Recognition of an MXAN-0049-Type Immunity Protein by a Nanobody: A Study in Side-Chain Substitution

Target, Immunity MXAN-0049 protein domain-containing protein from Gammaproteobacteria (possibly one domain of it): MPQNEYYIIERDDNDNYPLFAWDEPSGNFGLGRPIEIQGAVRLCLREPISPNFEWADFHKLPAPVFSQRIANMLTQMDIYGVQLVPAKVRNTKEAPSVEPHDYWFMHVWNRISCLDKELSKLDIGKKGRIWGIKKLVLDDEKLEQIELPERLIFNVAESTRILLIHESIKEAIMSVNPAGCRFFRVSEWNDDATFS
Starting binder, a nanobody of 117 residues: QVQLQESGGGLVQPGGSLRLSCAASGSGIIFRILGWYRQAPGKQRELVAAIYYSLRPYYADSVKGRFTISRDNAKNTVYLQMNSLKPEDTAVYYCTAIVFTNTDLYWGQGTQVTVSS

Predicted structure:
Amino acid sequence: MPQNEYYIIERDDNDNYPLFAWDEPSGNFGLGRPIEIQGAVRLCLREPISPNFEWADFHKLPAPVFSQRIANMLTQMDIYGVQLVPAKVRNTKEAPSVEPHDYWFMHVWNRISCLDKELSKLDIGKKGRIWGIKKLVLDDEKLEQIELPERLIFNVAESTRILLIHESIKEAIMSVNPAGCRFFRVSEWNDDATFS
Amino acid sequence: QVQLQESGGGLVQPGGSLRLSCAASGSGIIFRILGWYRQAPGKQRELVAAIYYSLRPYYADSVKGRFTISRDNAKNTVYLQMNSLKPEDTAVYYCTAIVFTNTDLYWGQGTQVTVSS
Repeated sequence: MPQNEYYIIERDDNDNYPLFAWDEPSGNFGLGRPIEIQGAVRLCLREPISPNFEWADFHKLPAPVFSQRIANMLTQMDIYGVQLVPAKVRNTKEAPSVEPHDYWFMHVWNRISCLDKELSKLDIGKKGRIWGIKKLVLDDEKLEQIELPERLIFNVAESTRILLIHESIKEAIMSVNPAGCRFFRVSEWNDDATFS
Repeated sequence: QVQLQESGGGLVQPGGSLRLSCAASGSGIIFRILGWYRQAPGKQRELVAAIYYSLRPYYADSVKGRFTISRDNAKNTVYLQMNSLKPEDTAVYYCTAIVFTNTDLYWGQGTQVTVSS
């Protein structure tokens, strides 16, 4: 069953891992297509910022953002449907002369329609938009129609905030013992994991 | 559509107290962080206090021990109890929010707090 091979990555909600935010107007990353990379995106730490904060290896927002050591691994795997964009992250409490921290912004443009609407437990708004997921079930027949190299990392087309990561990618990321991320098997994930 | 509505500002004597309230609204929106910034005349906006969905608070050093932030998750309302007010607390106080789906900072229109000497 292909869906058992997928995980969802979440941030570790720790006071010592401040949120990342845009430090410029956001680009065209929401259109579900490749972009032309024209240099590093600019991000910053969002307040509050703990005096003893740490630079984690993963941030989920504004998009998946990885440390250099994770990005090195992902780049070598040549993953379909993603682009790794350089990111510069500054601490807004420091002088402008302090060099920003280097990260990699992962633009995911691969979208796969694979939601099982009958077996999933969804909170749907008046306009049909999915705003909550109490149980996520994927359609294995739809996943099987796609070659594995084209479904290693993707957003669920029916709810593009859901990022699915194949176990082979999850294992690669975990091999460097990263700080600041957790993985949930699809069968064990729901929206409450996002809040923790 | 995130909307933030402040209330509770006003004029108070030094040593007095005020309680600010902010109702946060948006269909289907869960607020990760609710908070208060302030801006005194001629100064930059500064974070005063913030409170996470888990109810864990953060305070700027200048207000620790005098101000208390709280939130009611059922009502999506954040409160700032301001005690032992000083003239230097005079500012426009802005309700702010960060939602779970992004890290943008949403702003209310602000409420004036004046501590007369």

Both chains are numbered sequentially from the first residue shown, so the binder's numbers are not those of an antibody scheme. The target's site centers on a loop holding Arg46, Glu47 and Pro48. Around it lie Asp15 and Leu19 in another loop, Phe20 and Ala21 in a strand, Leu61, and a helix presenting Asp191, Thr194 and Phe195. In the starting model, the binder's Ile33, Leu47, Ala50, Tyr52 and Tyr58 gathered on Pro48, Arg56 formed a salt bridge with Asp15, and Thr103 sat among Leu19, Phe20, Ala21 and Leu61. The structures and the effects of substitution were all computed, not measured by experiment.

1. The first variant carried valine in place of Tyr52, in CDR2, the second of the binder's three variable loops. Predicted affinity fell sharply relative to the baseline, here the starting design. Tyr52 had rested against the target's Pro48; with Val52, no reliable model of the complex emerged. The likely reason is the loss of a broad aromatic ring from a proline surface. Tyr52 was retained.

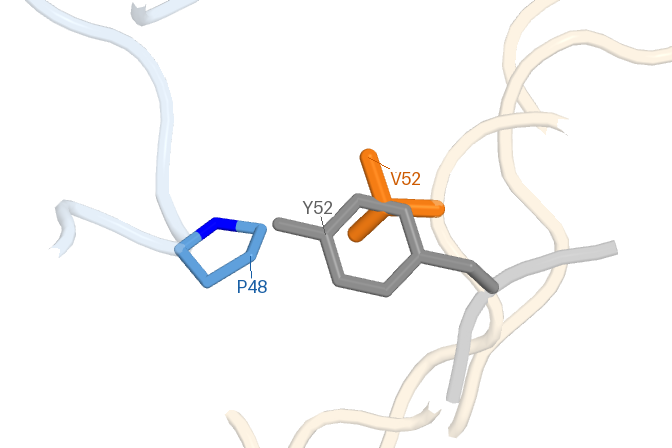
Valine in place of the binder's Tyr52, near the target's Pro48; the old side chain is gray, the new one orange and the target's residues blue. These views use one predicted model apiece and draw its polar contacts as dashes; the discussion ignores those that don't recur across predictions.

2. Next came arginine in place of Tyr58, also in CDR2. Predicted affinity again fell sharply, and the baseline stood. Tyr58 too had lain against the target's Pro48, and the variant gave no dependable model. Probably a charged, flexible chain was a poor exchange for an aromatic ring beside nonpolar proline.

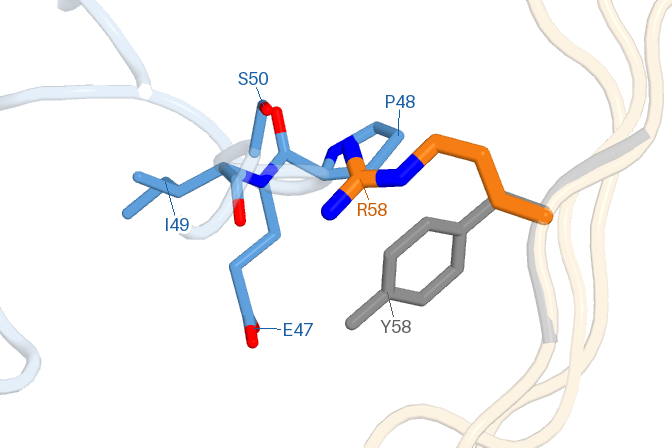
Arginine in place of the binder's Tyr58, laid onto the earlier design's pose, with the target's Glu47, Pro48, Ile49 and Ser50.

3. In CDR3, this variant had glutamate in place of Thr103. The result was a steep fall in predicted affinity, so threonine stayed. Thr103 had touched the target's Leu19, Phe20, Ala21 and Leu61, its side chain hydrogen-bonding to the backbone of Phe20 and its own backbone to Arg46. No trustworthy pose was found for Glu103. A larger, negatively charged side chain was presumably ill suited to such largely nonpolar surroundings.

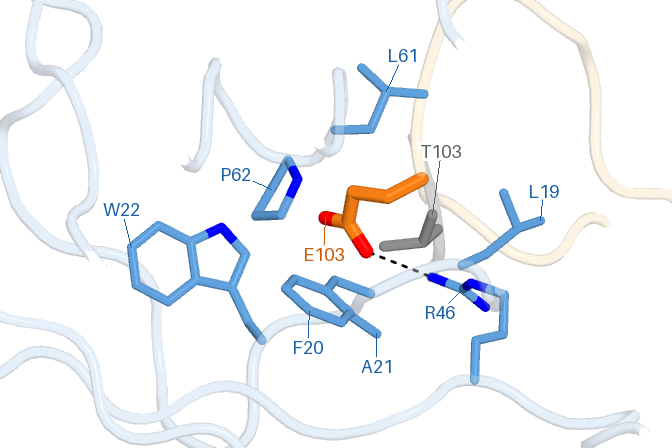
Glutamate in place of the binder's Thr103, with the target's Leu19, Phe20, Ala21, Trp22, Arg46, Leu61 and Pro62.

4. Two substitutions were made together: isoleucine in place of Arg32, in CDR1, and serine in place of Ala50, in CDR2. Predicted affinity fell sharply, and neither was kept. Arg32 had touched the target's Leu19 while lying close to Arg11, a residue of like charge; Ala50 had met Pro48. The variant yielded no reliable pose, and the fall cannot be assigned to either substitution.

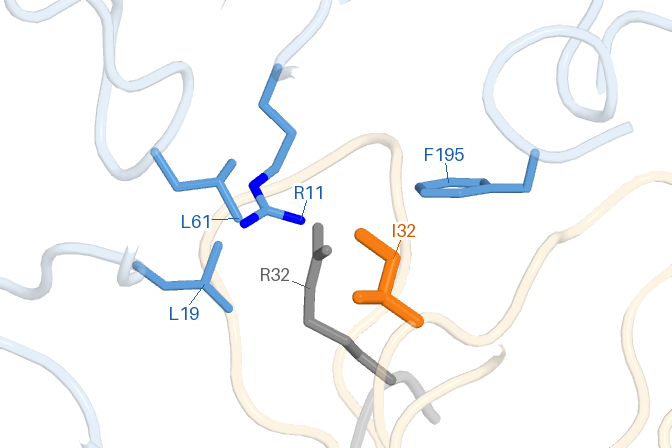
Isoleucine in place of the binder's Arg32, with the target's Arg11, Leu19, Leu61 and Phe195.

5. This variant combined leucine in place of Ile29, in CDR1, with lysine in place of Arg56, in CDR2. Predicted affinity rose, and both entered the baseline. Lys56 preserved the salt bridge to the target's Asp15, as one positive charge can do for another. Neither Ile29 nor Leu29 held a steady target contact. The contacts therefore do not explain the rise, or show which substitution produced it.

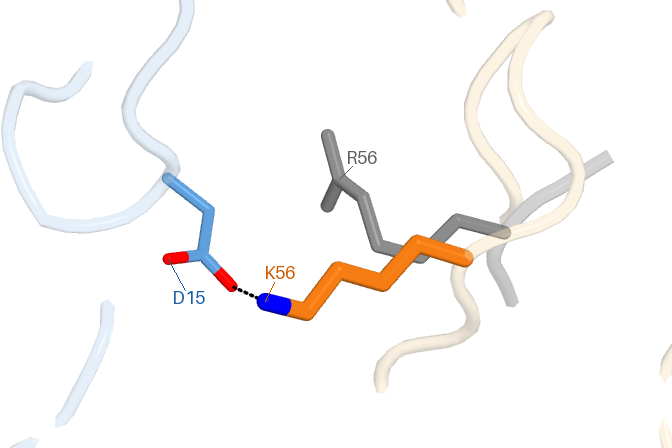
Lysine in place of the binder's Arg56, facing the target's Asp15.

6. Glycine was placed at two positions, in place of Ile30 in CDR1 and of Leu55 in CDR2. Predicted affinity rose once more, and both glycines were carried forward. Ile30 had touched the target's Phe195, a contact now lost; Leu55 had none to lose. Elsewhere, Leu29 reached Asp191, Tyr52 met Asp15 and Ile98 met Leu19, while the salt bridge from Lys56 disappeared, as did the contacts of Phe100 with Thr194 and of Thr103 with Ala21. This mixed balance leaves the rise unexplained.

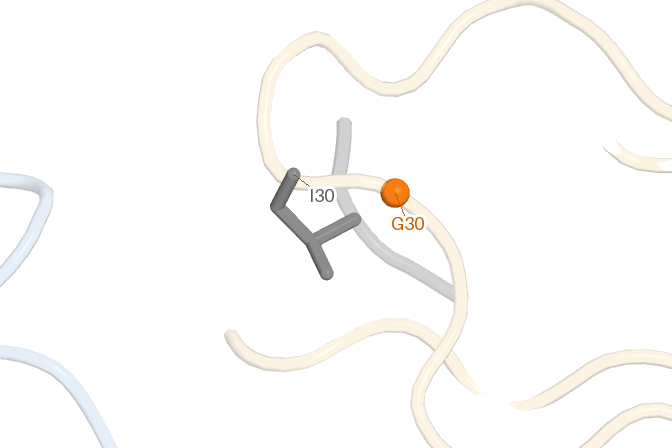
Glycine in place of the binder's Ile30, with the old binder laid onto the new pose; no target residue lies close enough to be drawn.

7. Two CDR3 substitutions followed: tyrosine in place of Phe100 and isoleucine in place of Thr103. Predicted affinity fell, and the baseline was unchanged. Tyr100 gained a hydrogen bond to the target's Asp13 and touched Phe195, and Arg32 formed a salt bridge with Asp13. Ile103 kept its backbone hydrogen bond to Arg46 but left Leu19 and Phe20 for Leu61 and Pro62. Isoleucine cannot replace threonine's side-chain hydrogen bond, which may have contributed, though the two effects were not separated.

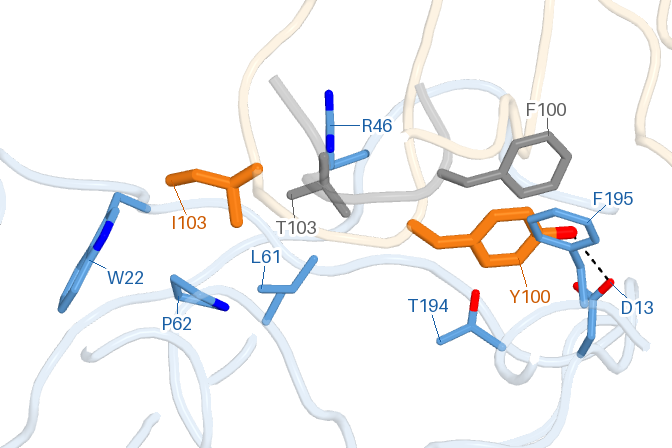
Tyrosine in place of the binder's Phe100 and isoleucine in place of Thr103, with the target's Asp13, Trp22, Arg46, Leu61, Pro62, Thr194 and Phe195.

8. Phenylalanine in place of Leu105, near the end of CDR3, was examined alone. Predicted affinity fell sharply, and leucine remained. Leu105 had made only slight contact with the target's Arg46, whereas Phe105 lay against both Arg46 and Glu47. More contact thus accompanied a worse prediction, and the contacts offer no reason.

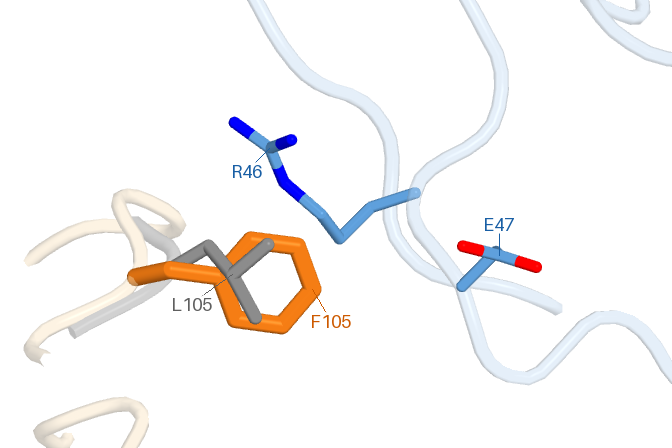
Phenylalanine in place of the binder's Leu105, with the target's Arg46 and Glu47.

9. Here phenylalanine stood in place of Leu29, in CDR1, and isoleucine in place of Tyr58, in CDR2. The pair lowered predicted affinity and was set aside. Phe29 extended the contact with the target's Asp191 to Asp192 and Phe195; Ile58 held Pro48 and added Ser50. Lys56 also gained hydrogen bonds to Asn16 and Ser50. Loss of the aromatic ring at position 58 may have outweighed these gains, but the pair does not isolate it.

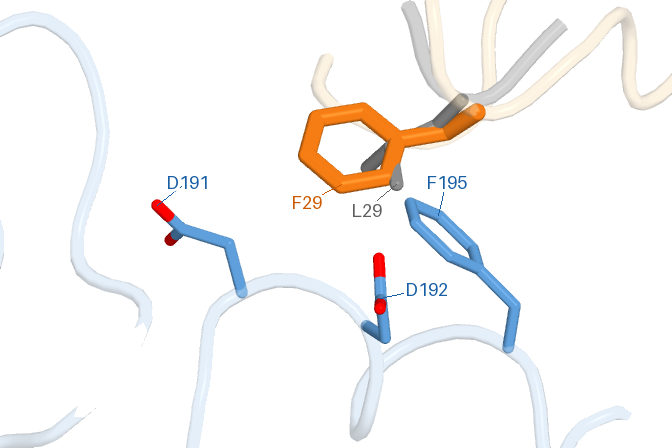
Phenylalanine in place of the binder's Leu29, with the target's Asp191, Asp192 and Phe195.

10. This variant joined phenylalanine in place of Ile33, in CDR1, to valine in place of Thr103, in CDR3. Predicted affinity dropped steeply, leaving the baseline as it was. Ile33 had touched the target's Pro48, and Thr103 had held Leu19, Phe20 and Leu61 along with its two hydrogen bonds. No dependable pose replaced them. Valine lacks threonine's hydroxyl, a possible factor, but the larger Phe33 could equally be responsible.

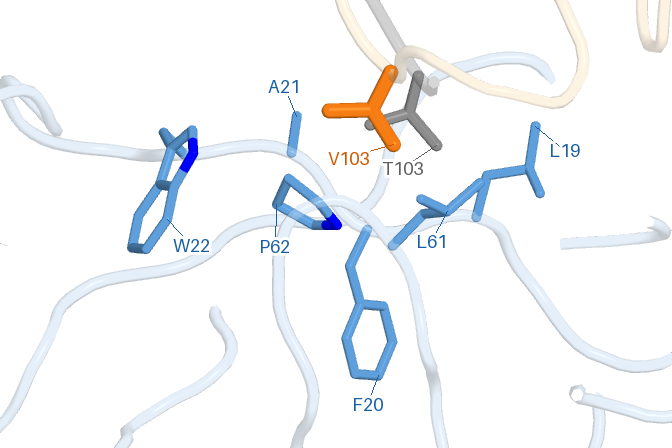
Valine in place of the binder's Thr103, laid onto the earlier design's pose, with the target's Leu19, Phe20, Ala21, Trp22, Leu61 and Pro62.

11. Alanine in place of Thr101 was paired with phenylalanine in place of Leu105, both in CDR3. Predicted affinity fell sharply, and neither was adopted. Thr101 had only grazed the target's Leu61, and Leu105 its Arg46. The variant had no reliable pose. Phe105 had brought a similar fall by itself, so the part played by Ala101 remains unknown.

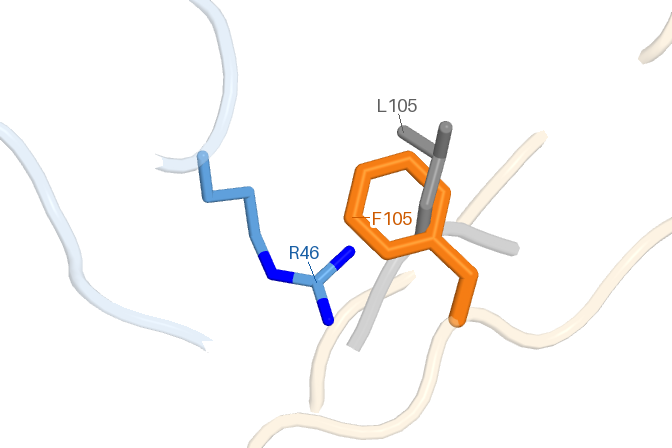
Phenylalanine in place of the binder's Leu105, near the target's Arg46.

12. A single substitution put histidine in place of Arg32, in CDR1. Predicted affinity rose, and His32 joined the baseline. It kept the contact with the target's Leu19 but no longer set a full positive charge near Arg11. The salt bridge between Lys56 and Asp15 returned, as did the contact between Thr103 and Ala21. Less charge repulsion is a plausible reason, though not a sufficient rule: Ile32, also uncharged, had failed alongside Ser50.

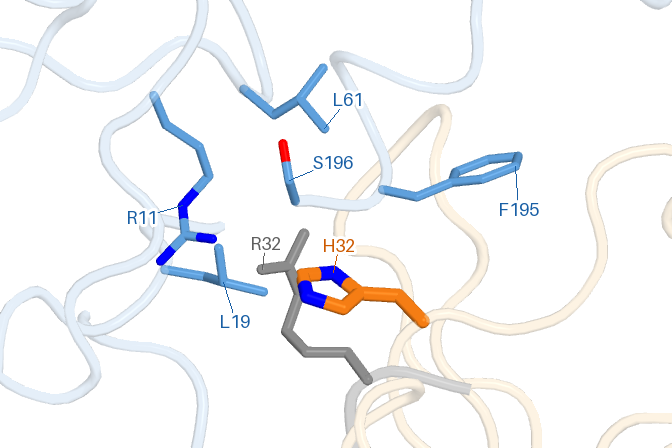
Histidine in place of the binder's Arg32, with the target's Arg11, Leu19, Leu61, Phe195 and Ser196.

13. Lysine in place of Tyr58, in CDR2, accompanied isoleucine in place of Thr103, in CDR3. Predicted affinity fell sharply, and both original residues stayed. Tyr58 had covered the target's Pro48, while Thr103 had held its nonpolar neighbors and two hydrogen bonds. The variant could not be modelled with confidence. Each substitution gave up something, a ring or a hydroxyl, and their shares cannot be divided.

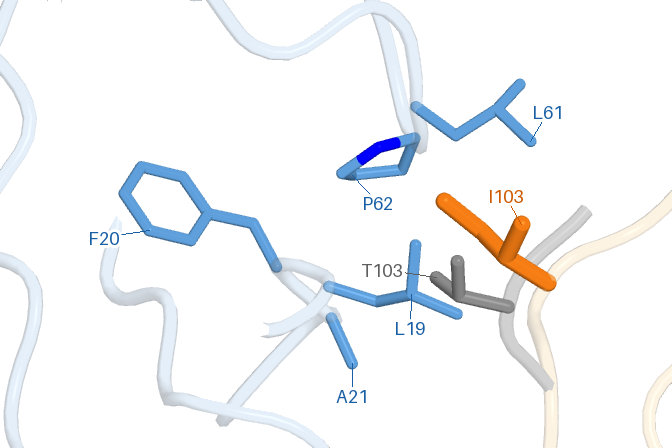
Isoleucine in place of the binder's Thr103, laid onto the earlier design's pose, with the target's Leu19, Phe20, Ala21, Leu61 and Pro62.

14. In CDR3, isoleucine was set in place of Phe100 and glycine in place of Asp104. Predicted affinity fell, so the baseline held. Phe100 had touched the target's Thr194 and Phe195; Ile100 kept only Phe195, and Leu29 lost its own contact there. Position 104 made slight contact with Arg46 either way. The smaller, non-aromatic Ile100 may have covered the helix less well, although Gly104 cannot be excluded as a cause.

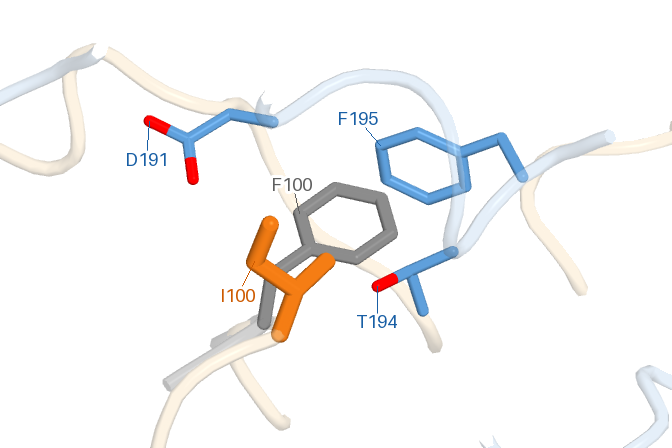
Isoleucine in place of the binder's Phe100, with the target's Asp191, Thr194 and Phe195.

15. Both CDR2 tyrosines changed in this variant, with phenylalanine in place of Tyr52 and glutamine in place of Tyr58. Predicted affinity fell, and the tyrosines were retained. Phe52 and Gln58 each still touched the target's Pro48, so the listed contacts do not account for the result. Nor can it be assigned to one position.

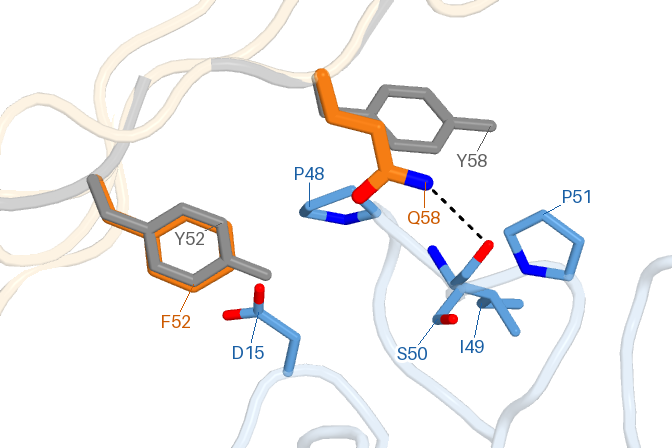
Phenylalanine in place of the binder's Tyr52 and glutamine in place of Tyr58, with the target's Asp15, Pro48, Ile49, Ser50 and Pro51.

16. Threonine in place of Leu105, in CDR3, was a lone substitution. Predicted affinity fell sharply, and leucine stayed. Thr105 gained a hydrogen bond to the target's Arg46, and Ser54 and Asp104 gained hydrogen bonds to Asp15 and Arg46. Against this, the Lys56 salt bridge with Asp15 vanished, Leu29 left Phe195 and Thr103 left Leu19. Those losses may have mattered more than the new polar contacts.

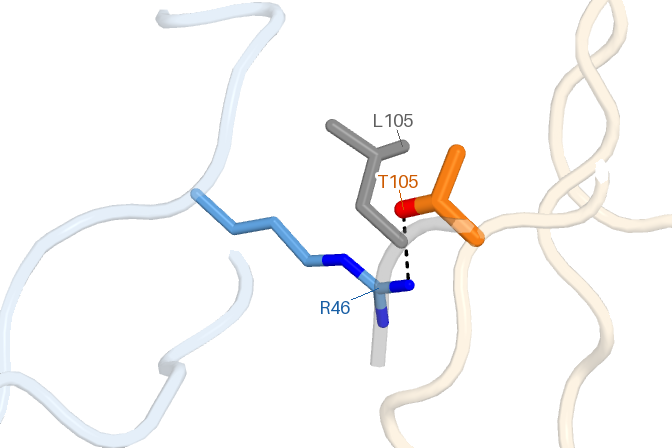
Threonine in place of the binder's Leu105, near the target's Arg46.

17. Leucine in place of Tyr52 was combined with arginine in place of Tyr58, both in CDR2. Predicted affinity fell sharply, and the baseline was kept. The binder was modelled in a different pose: Leu52 met the target's Asp192 and Phe195, while Arg58 formed a salt bridge with Asp13 and reached Phe195. Both had abandoned Pro48. Without either aromatic ring, the original placement was perhaps no longer favored.

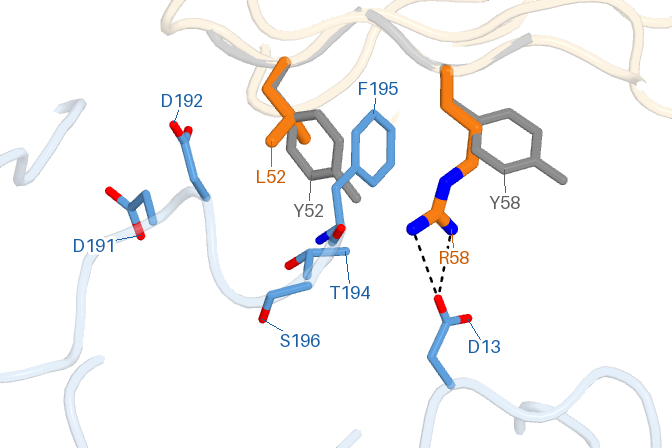
Leucine in place of the binder's Tyr52 and arginine in place of Tyr58, with the old binder laid onto the new pose and the target's Asp13, Asp191, Asp192, Thr194, Phe195 and Ser196.

The baseline left standing, with Leu29, Gly30, His32, Gly55 and Lys56, was the best design overall, its predicted affinity far above that of the starting binder.

Final binder: QVQLQESGGGLVQPGGSLRLSCAASGSGLGFHILGWYRQAPGKQRELVAAIYYSGKPYYADSVKGRFTISRDNAKNTVYLQMNSLKPEDTAVYYCTAIVFTNTDLYWGQGTQVTVSS

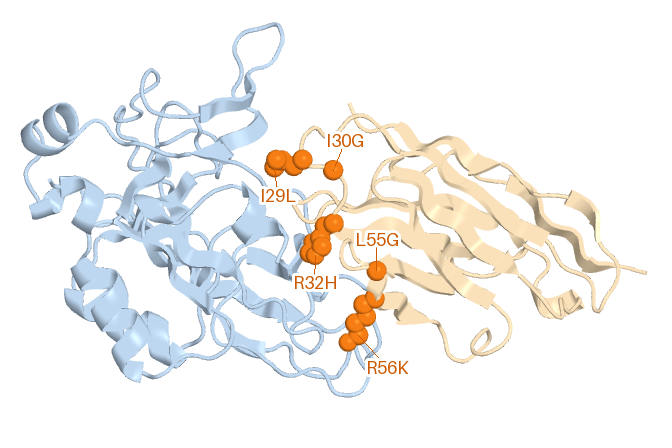
The whole final complex, with the target pale blue, the binder pale orange and the side chains that differ from the start shown as orange spheres.

What the predictions favor begins at the target's Pro48. It calls for a nonpolar, partly aromatic cover: Tyr52 and Tyr58, with Ile33, Ala50 and Leu47 beside them. Val52 and Arg58 each failed alone; the other replacements at these two tyrosines also fell, but always in pairs. Phe33 and Ser50 were likewise tried only in failing pairs.

Position 103 favors threonine, small enough for the pocket around Leu19, Phe20, Ala21 and Leu61 and able to hydrogen-bond to the backbone of Phe20. Glutamate is best avoided; isoleucine and valine look unpromising, though neither was tested alone. Leucine is favored at position 105, where phenylalanine and threonine each failed alone despite added contacts with the target. Phe100 seems suited to Thr194 and Phe195, with the same caution about paired evidence.

Facing Asp15, position 56 wants a positive charge, and lysine served within an improved pair. Near Arg11, histidine is favored over arginine at position 32. Leu29 and the glycines at positions 30 and 55 belong to improved combinations, so their separate worth is unsettled. Tyr37, which hydrogen-bonds to Glu47, and Ile98, which lies on Arg46, were never varied. Above all, an added contact or hydrogen bond should not be taken as a sign of stronger predicted binding.